The target was the molybdopterin synthase sulfur carrier subunit: MVTVRYFAGARDAAGTETESVDATTAGELHAALVARHPALADVLPRCSLLVGGIRASTDATPIGTDETVDVLPPFAGG

The starting binder was an antibody Fv, with a heavy chain (HC) and a light chain (LC): VH: QVQLQESGPGLVKPSQTLSLTCSFSGFSLDNPDVAVGWIRQPSGKGLEWLAHIDGDDDKYYNPSLKSRLTISKDTSKNQVSLKITSVTAADTAVYFCARIEILRRRIGDWGQGTLVTVSS VL: DIQMTQSTSSLSASVGDRVTITCRASQDVEDFLSWYQQKPGKAVKLLIYYASDLQSGVPSRFSGSGSGTDYTLTISSLQQEDFATYFCLQLDDNLLTFGQGTKLEIK

Predicted complex (target, then binder):
Amino acid sequence: MVTVRYFAGARDAAGTETESVDATTAGELHAALVARHPALADVLPRCSLLVGGIRASTDATPIGTDETVDVLPPFAGG
Amino acid sequence: QVQLQESGPGLVKPSQTLSLTCSFSGFSLDNPDVAVGWIRQPSGKGLEWLAHIDGDDDKYYNPSLKSRLTISKDTSKNQVSLKITSVTAADTAVYFCARIEILRRRIGDWGQGTLVTVSS
Amino acid sequence: DIQMTQSTSSLSASVGDRVTITCRASQDVEDFLSWYQQKPGKAVKLLIYYASDLQSGVPSRFSGSGSGTDYTLTISSLQQEDFATYFCLQLDDNLLTFGQGTKLEIK
């Protein structure tokens, strides 16, 4: 299980601040979050995923068990 | 272990250019998620952000001071430099170097600060 | 521009007191707010980020709360080493804005 934390517009789209999700890669997580929260489909591609504080740069980025993933929107006006 | 250390002239005369160097260790300035920046504090006053530069060489300046500031980095030496032109007594302050975590929107580590006095 | 206001410039307290320090943003900063401790002769220290997340190595008597425009740093039982100046910071779009600071002094 991975703990997901949503911030700002990602939190609004998910309708929750945090949740537990089964995923072992960033790509699996992305798909799982959109399946749970369809409103994330338009938001999540613009967000950064931080796995234990480090940016997930590819869909293959591994996510360990009990990791925290932060879903952070881009800077406004950027 | 992250460390940042400021180096500056101590005393600068009005109208001259103030040059500061931050030497750092324990991290690399090689991607846009990390920046090194400068913050100053006049005696008995608050903190004022001046500028920062990230690993992609993108530079960001305090809009109220932008015309007087130049930030640069030397990746081979792990150094970031700031120049402030046309200094006055209002530029007398302790100058801090800081490691900025862009995605976490926070300052992770600060140097000890170096005092610069602008005096005739 | 976002402005950060710490309405109390200094605050007197005794060891063992519960202390609250407030920070108000001129607009919603969506919990992207951090708190710092400054002591003379020492490097500035990060205490809290994301409004409420405690930095590693910071004592659990420190906590952060708030949302939107209003944020609070709380020290649940003040210790001798907690007498310092406390700043809030907002960072968004590569602009950094500090509160004016609140000096916590021994009563």
């Amino acid at each position: 299980m991975v703990t997901v934390r949503y911030f700002a517009g990602a939190r609004d789209a998910a309708g929750t601040e945090t949740e537990s999700v089964d995923a072992t890669t960033a790509g699996e997580l992305h798909a799982a979050l959109v399946a749970r929260h369809p409103a994330l489909a338009d938001v999540l591609p613009r967000c950064s995923l931080l796995v234990g504080g480090i940016r997930a740069s590819t869909d293959a980025t591994p996510i360990g068990t009990d990791e925290t993933v932060d879903v952070l929107p881009p800077f406004a006006g950027g | 272990q992250v460390q940042l250390q400021e180096s500056g002239p101590g005393l600068v005369k009005p109208s001259q250019t103030l040059s500061l160097t931050c030497s750092f260790s324990g991290f690399s300035l090689d991607n846009p998620d990390v920046a090194v920046g400068w913050i100053r504090q006049p005696s008995g006053k608050g903190l004022e952000w001046l500028a920062h530069i990230d690993g992609d060489d993108d530079k960001y300046y305090n809009p109220s001071l932008k015309s007087r500031l130049t930030i640069s980095k030397d990746t081979s030496k792990n150094q970031v430099s700031l120049k402030i032109t046309s200094v006055t007594a209002a530029d007398t302050a302790v100058y801090f170097c800081a490691r900025i975590e862009i995605l976490r929107r926070r300052i992770g580590d600060w140097g000890q600060g170096t005092l610069v006095t602008v005096s005739s | 521009d976002i402005q950060m206001t710490q309405s109390t410039s200094s605050l007197s307290a005794s060891v063992g007191d519960r202390v609250t320090i407030t920070c108000r943003a001129s607009q919603d900063v969506e919990d992207f707010l951090s708190w710092y401790q400054q002591k003379p002769g020492k490097a500035v220290k990060l205490l809290i980020y994301y409004a409420s997340d405690l930095q590693s190595g910071v004592p659990s008597r420190f906590s952060g709360s708030g949302s939107g425009t209003d944020y609070t740093l709380t020290i649940s039982s003040l210790q001798q080493e907690d007498f310092a100046t406390y700043f809030c910071l907002q960072l968004d779009d590569n602009l950094l804005t500090f509160g004016q600071g609140t000096k916590l002094e021994i009563k």

Numbering runs sequentially along each chain, and residues without HC or LC belong to the target. All structures and binding effects came from computer prediction, with nothing tested at the bench.

The site combined a strand surface, including Phe7, Leu50 and Leu72, with the C-terminal tail from Pro73 onward. At the start, LC Phe32 and LC Tyr50 lay against Phe7 and Leu72, while the third HC loop reached Leu50 and Phe75. Around them, HC Asp33, LC Asp31 and LC Asp53 formed salt bridges with Arg55, Arg11 and Arg5, respectively. Each mutant was compared with the parent sequence, meaning the best design up to that point.

The first mutant had glycine in place of LC Asp31, valine in place of LC Tyr50, phenylalanine in place of LC Leu91 and lysine in place of LC Asp93. Asp31 of the LC had paired with Arg11, and the tyrosine had touched Arg5, Phe7 and Leu72 and hydrogen-bonded to Asp70. The other two lay by the tail. This set was expected to hurt. The phenylalanine met Phe75 and the lysine Ala76, but the valine retained only Phe7 and the Arg11 salt bridge vanished, plausibly contributing to the loss.

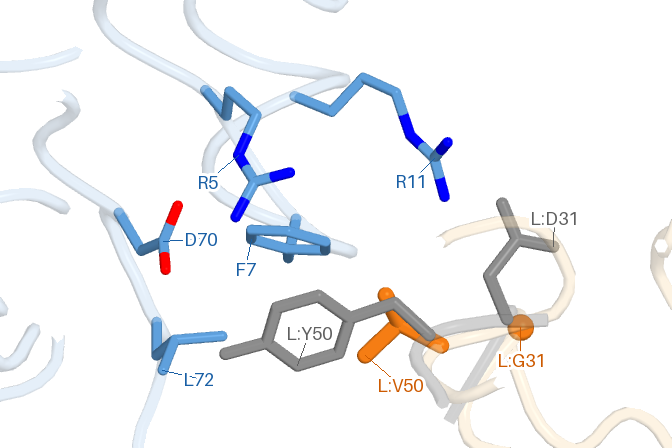
Valine in place of LC Tyr50 and glycine in place of LC Asp31, near Arg5, Phe7, Arg11, Asp70 and Leu72, with old side chains gray, new ones orange and target residues blue. Here and below, any dashes link polar atoms that lie close in one sampled model; the description keeps to bonds found in a majority of the models.

Next came glycine in place of HC Ala35, which had no stable contact, and phenylalanine in place of LC Asp92, which grazed Phe75 and Ala76. The pair was predicted to be tolerated, without gain, and the parent sequence stayed. The new ring rested on Ala76, while small gains and losses elsewhere may have cancelled out.

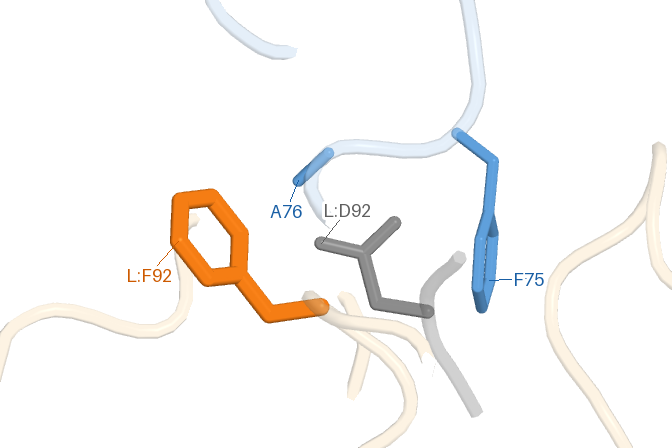
Phenylalanine in place of LC Asp92, beside Phe75 and Ala76.

Threonine in place of HC Arg105 was combined with phenylalanine in place of LC Tyr50. The arginine had lain against Phe75 and hydrogen-bonded to the Pro73 backbone, and the tyrosine had bonded to Asp70. The prediction was severely damaging, with no reliable placement of the antibody. Both edits removed hydrogen-bonding groups, so this mutant alone could not apportion the blame.

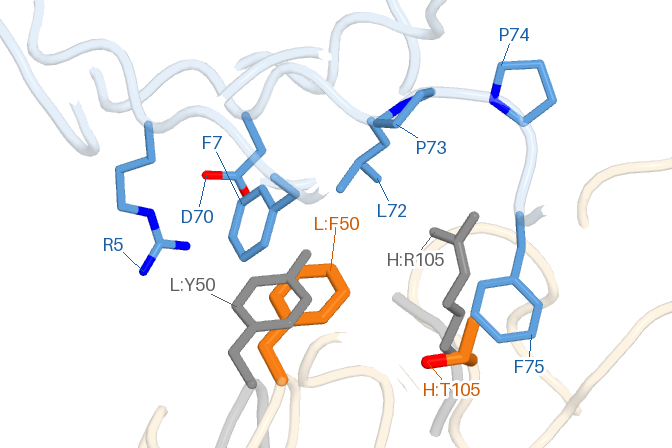
Phenylalanine in place of LC Tyr50 and threonine in place of HC Arg105, with Arg5, Phe7, Asp70 and Leu72 through Phe75.

Another mutant put serine in place of HC Asp30, which made no lasting contact, and asparagine in place of LC Asp92, at the edge of Phe75 and Ala76. These edits were expected to help, and the mutant became the parent sequence. The serine stayed clear and the asparagine only brushed Phe75, though LC Asn94 now packed against that ring. Shedding two negative charges may have mattered, but the contacts explained little.

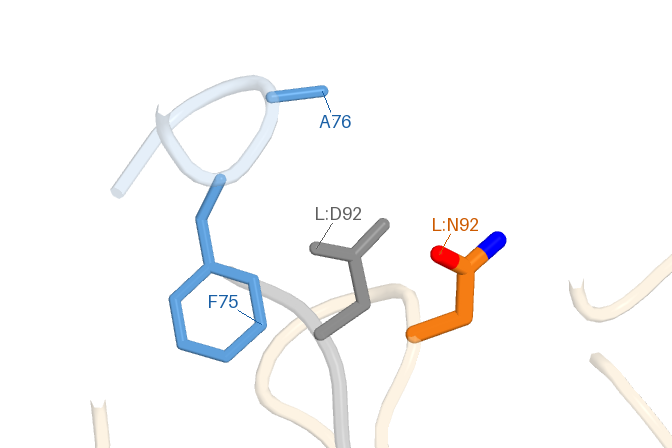
Asparagine in place of LC Asp92, next to Phe75 and Ala76.

The LC then received phenylalanine in place of Tyr50, alanine in place of Leu91, aspartate in place of Asn92 and glutamate in place of Asp93. The tyrosine had touched the target's Arg5, Phe7 and Asp70, the leucine had packed against Phe75, and the other two had skimmed it. The combination was predicted to be neutral and was set aside. Both new acids leaned on Phe75 as the alanine withdrew. The phenylalanine covered Phe7 and Leu72 without bonding to Asp70, suggesting that the tyrosine hydroxyl was dispensable.

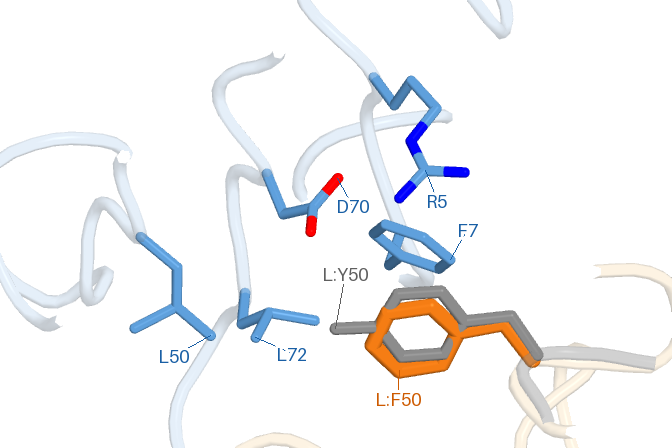
Phenylalanine in place of LC Tyr50, among the target's Arg5, Phe7, Leu50, Asp70 and Leu72.

Glutamate in place of HC Val34, which had no steady contact, came with serine in place of LC Asp31, the partner of Arg11. Together they were expected to hurt. The serine scarcely reached Arg11, and LC Tyr50 lost its bond to Asp70, although HC Arg105 gained one to the Pro74 backbone. The missing salt bridge was a likely cost, but the new glutamate could also have disturbed its loop.

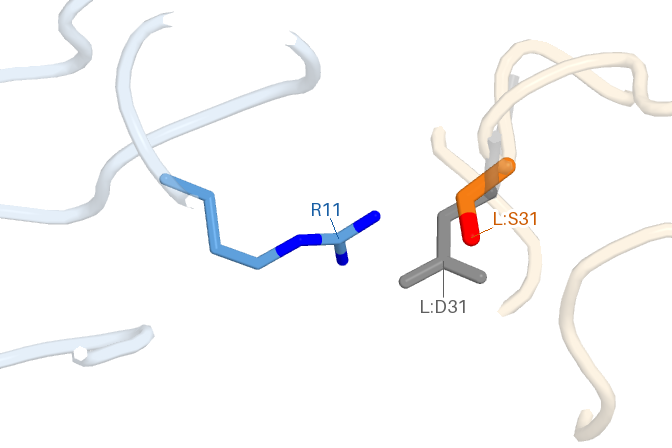
Serine in place of LC Asp31, facing Arg11.

Then came glutamine in place of HC Arg104, which lay against Leu50, and proline in place of LC Asn94, which lay against Phe75. This pair was predicted to be advantageous and was carried forward. Both contacts survived, and the glutamine added a hydrogen bond to the Gly53 backbone, while LC Tyr50 let go of Arg5 and Asp70. Less positive charge near an arginine-bearing surface might have helped, as might a loop stiffened by proline.

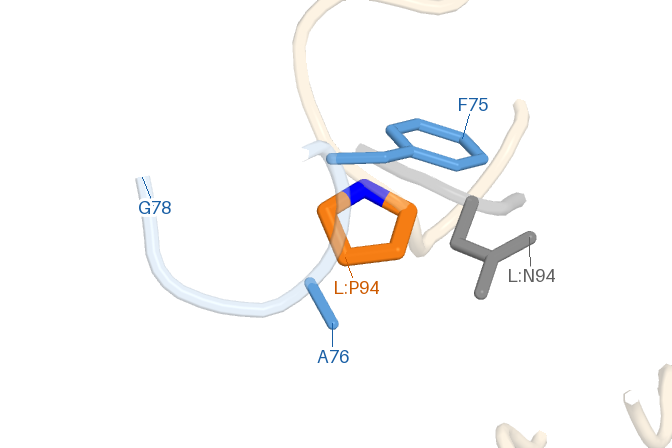
Proline in place of LC Asn94, with Phe75, Ala76 and Gly78.

The following mutant had aspartate in place of HC Asn31, phenylalanine in place of HC Tyr60, serine in place of LC Asp93 and proline in place of LC Leu95. The tyrosine had just reached Ala76 and LC Asp93 just reached Phe75, while the others had no consistent contact. The edits were expected to help, and all four entered the parent sequence. The phenylalanine now packed against Gly77 and Gly78, HC His52 hydrogen-bonded to the Gly77 backbone, and HC Ile102 reached Gly78. Glycines leave their backbone accessible, and this fuller hold on the tail probably mattered, though no single edit could be credited.

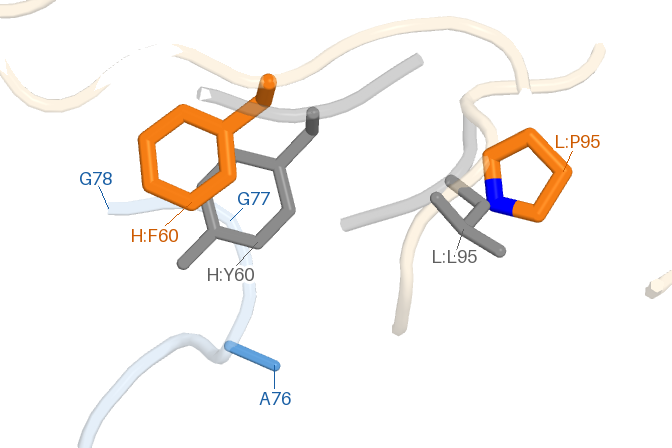
Phenylalanine in place of HC Tyr60 and proline in place of LC Leu95, around Ala76, Gly77 and Gly78.

Valine in place of HC Ile102, which touched Phe75 and Gly78, was paired with arginine in place of LC Tyr50, which touched Arg5, Phe7 and Leu72. Predicted binding was essentially unchanged, as was the parent sequence. The shorter valine lost Gly78. The arginine kept Phe7 and Leu72 and formed a salt bridge with Asp70, but its charge sat close to Arg5, so attraction and repulsion may have balanced.

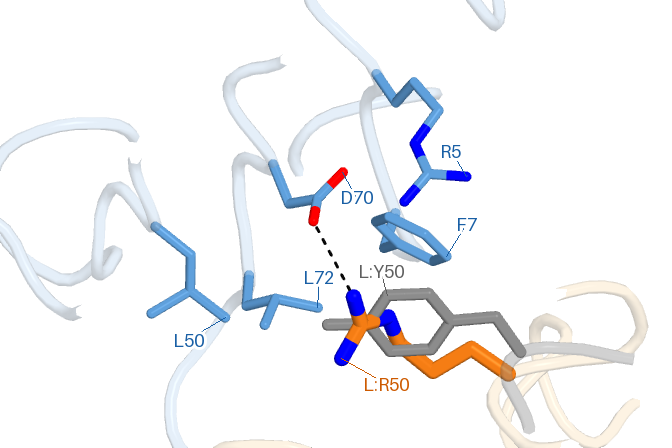
Arginine in place of LC Tyr50, with the target's Arg5, Phe7, Leu50, Asp70 and Leu72.

Histidine in place of that same LC Tyr50 came with valine in place of HC Leu103, which had spanned Ser48, Leu50 and Arg55. The edits were predicted to be tolerated but brought no advance, and were dropped. The histidine kept only Phe7 and the valine only Leu50, while HC Asp33 added packing against Arg55. Apparently the wider reach of the old side chains was not essential.

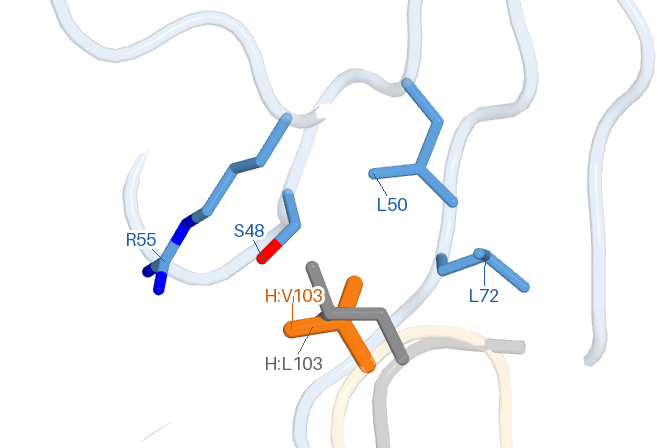
Valine in place of HC Leu103, near the target's Ser48, Leu50, Arg55 and Leu72.

One mutant carried glycine in place of HC Asp33 and alanine in place of LC Asp53, the respective partners of Arg55 and Arg5. This was expected to hurt badly, and no dependable complex emerged. Losing two salt bridges at once probably left the antibody poorly anchored, although their separate worth remained unknown.

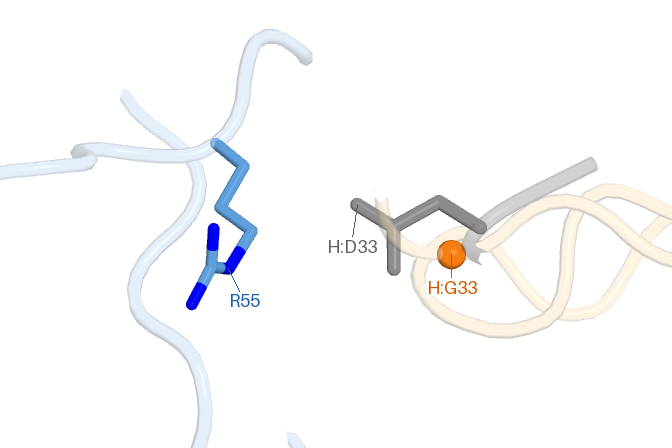
Glycine in place of HC Asp33, opposite Arg55.

Leucine in place of LC Tyr50, still on Arg5, Phe7 and Leu72, was tried alone. It was predicted to be advantageous and joined the parent sequence. The leucine touched only Phe7, while LC Phe32 gained packing against Ala8 and Pro73. Meanwhile HC Gln104 lost its Gly53 bond and LC Pro94 left Phe75. Leucine's shape may have let the neighboring LC ring settle better. Smaller size alone was an unlikely explanation, since the valine and histidine mutants, admittedly with other edits, had shown no gain.

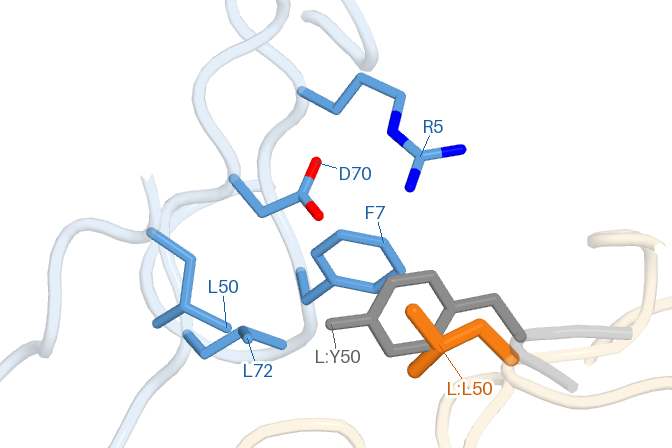
Leucine in place of LC Tyr50, amid the target's Arg5, Phe7, Leu50, Asp70 and Leu72.

Tyrosine in place of HC Asp54 altered a residue that only grazed Gly78. This single edit was predicted to be highly damaging. The tyrosine hardly touched Phe75, and HC Ile102 lost Gly78, although several contacts returned elsewhere. A bulky ring may have crowded the end of the tail, but the contacts did not account for so large an effect.

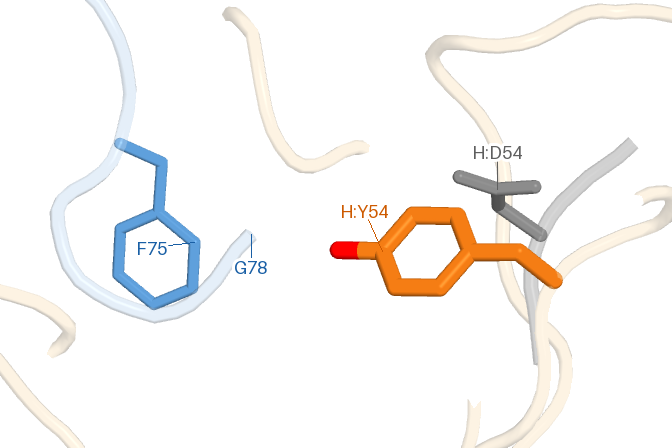
Tyrosine in place of HC Asp54, with Phe75 and Gly78.

Threonine in place of HC Arg105 was then examined by itself. By now the arginine bonded to the backbones of both Pro73 and Pro74 and lay against Phe75. The edit was expected to hurt greatly, and the antibody could not be confidently positioned. Threonine presumably lacked the reach and multiple hydrogen-bond donors needed to hold those carbonyls, which could also explain the earlier mutant containing it.

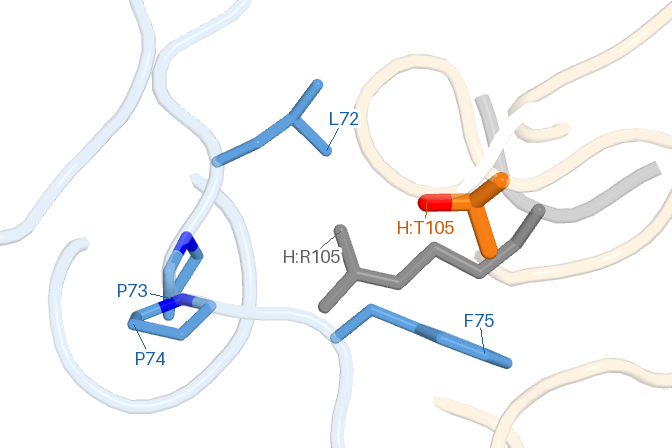
Threonine in place of HC Arg105, alongside Leu72, Pro73, Pro74 and Phe75.

A broader mutant put asparagine in place of HC His52, tyrosine in place of HC Gln104, glutamate in place of HC Arg105 and isoleucine in place of LC Glu30. The old residues had contacted Gly77, Leu50, Pro73 through Phe75, and Ala8, respectively. The set was predicted to be very damaging and yielded no trustworthy structure. Glutamate cannot normally donate hydrogen bonds to carbonyls, so losing the arginine may have sufficed, leaving the other edits unjudged.

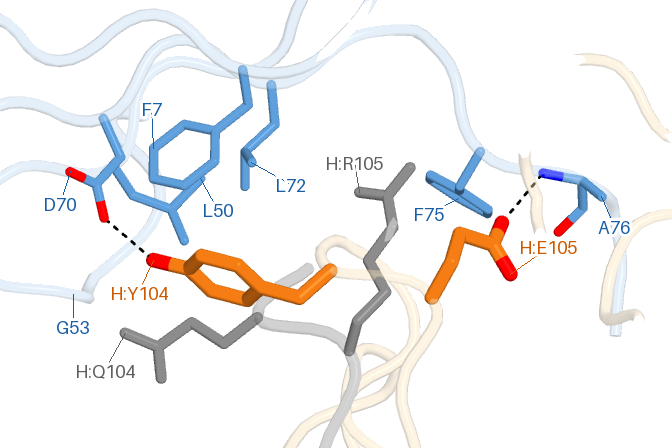
Tyrosine in place of HC Gln104 and glutamate in place of HC Arg105, with the target's Phe7, Leu50, Gly53, Asp70, Leu72, Phe75 and Ala76.

Tyrosine in place of LC Phe32 accompanied phenylalanine in place of LC Leu91. The old ring had covered Phe7, Ala8, Leu72 and Pro73, while the leucine lightly touched Phe75. The pair was expected to hurt. The new phenylalanine packed against Phe75, but the tyrosine missed Pro73, HC His52 lost Gly77 and HC Ile102 lost Gly78. Extra bulk at either position may have displaced the tail.

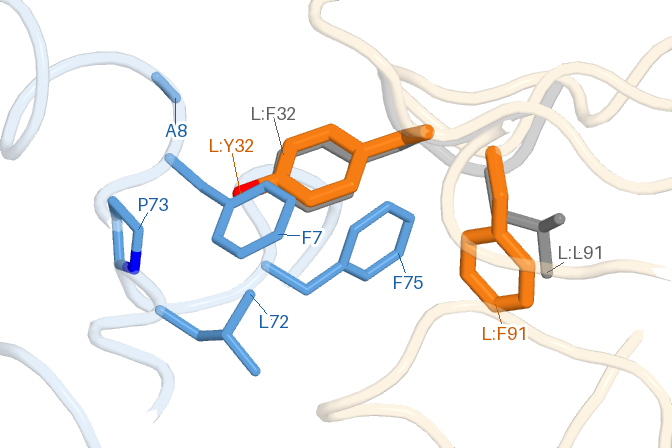
Tyrosine in place of LC Phe32 and phenylalanine in place of LC Leu91, with Phe7, Ala8, Leu72, Pro73 and Phe75.

Tryptophan in place of LC Phe32 changed only the ring in that same hydrophobic patch. The predicted effect was strongly damaging. Tryptophan kept Ala8 and Leu72 but lost Phe7 and Pro73, and the same two HC contacts with the tail disappeared. Together with the tyrosine mutant, this suggested little room for anything larger than phenylalanine.

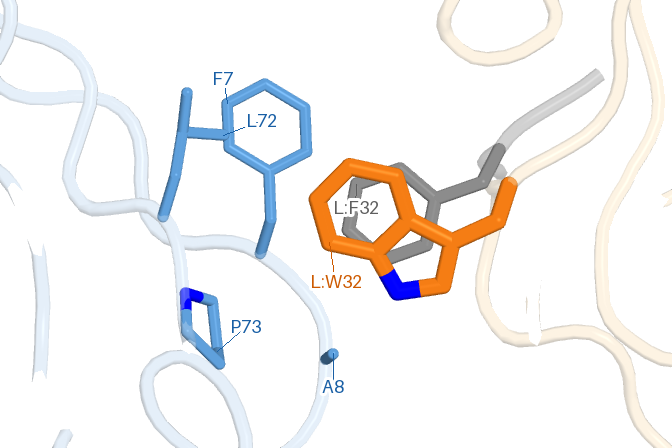
Tryptophan in place of LC Phe32, against Phe7, Ala8, Leu72 and Pro73.

Tryptophan in place of HC Asp33 and methionine in place of LC Asp31 replaced the partners of Arg55 and Arg11. These edits were expected to hurt substantially. The tryptophan lay against Arg55, the methionine found Phe7, and HC Leu103 and HC Gln104 gained contacts. Added packing apparently could not make up for two lost charge pairs.

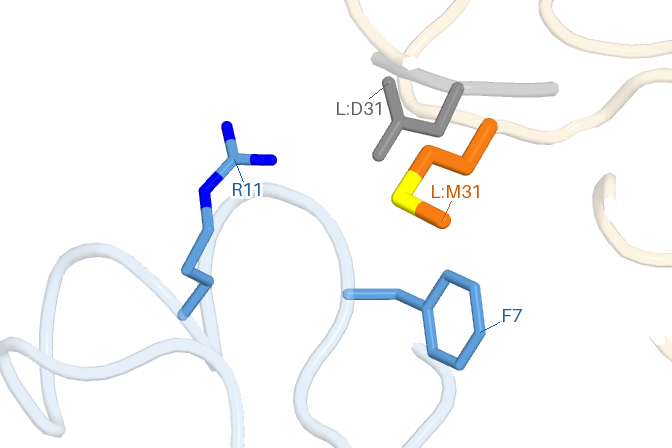
Methionine in place of LC Asp31, near Phe7 and Arg11.

The best design overall was the parent sequence that acquired LC Leu50: VH: QVQLQESGPGLVKPSQTLSLTCSFSGFSLSDPDVAVGWIRQPSGKGLEWLAHIDGDDDKFYNPSLKSRLTISKDTSKNQVSLKITSVTAADTAVYFCARIEILQRRIGDWGQGTLVTVSS VL: DIQMTQSTSSLSASVGDRVTITCRASQDVEDFLSWYQQKPGKAVKLLIYLASDLQSGVPSRFSGSGSGTDYTLTISSLQQEDFATYFCLQLNSPPLTFGQGTKLEIK

It also carried HC Ser30, Asp31, Phe60 and Gln104, and LC Asn92, Ser93, Pro94 and Pro95. It was predicted to bind far better than the start, with a confidently modelled interface.

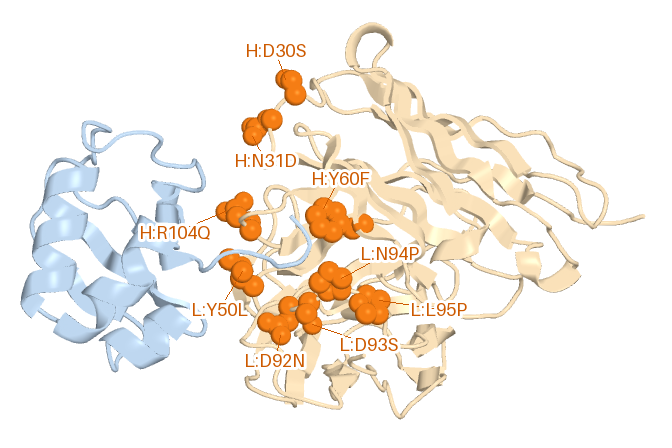
The whole final complex, with the target pale blue, the binder pale orange and side chains differing from the start as orange spheres.

For this target, the predictions favored a close hold on the tail. That meant arginine at HC 105 for the Pro73 and Pro74 backbone, and the arrangement in which HC His52, HC Phe60, HC Ile102 and LC Pro94 lined Phe75 through Gly78. They favored phenylalanine at LC 32 for the patch around Phe7 and Leu72, with leucine the best option tried at the more permissive LC 50. They also favored aspartates at HC 33, LC 31 and LC 53, facing Arg55, Arg11 and Arg5, although these were only ever replaced alongside other edits. The things to avoid were giving up those acids or HC Arg105, enlarging the ring at LC 32, and putting tyrosine at HC 54. Extra contacts alone were a poor guide to predicted binding.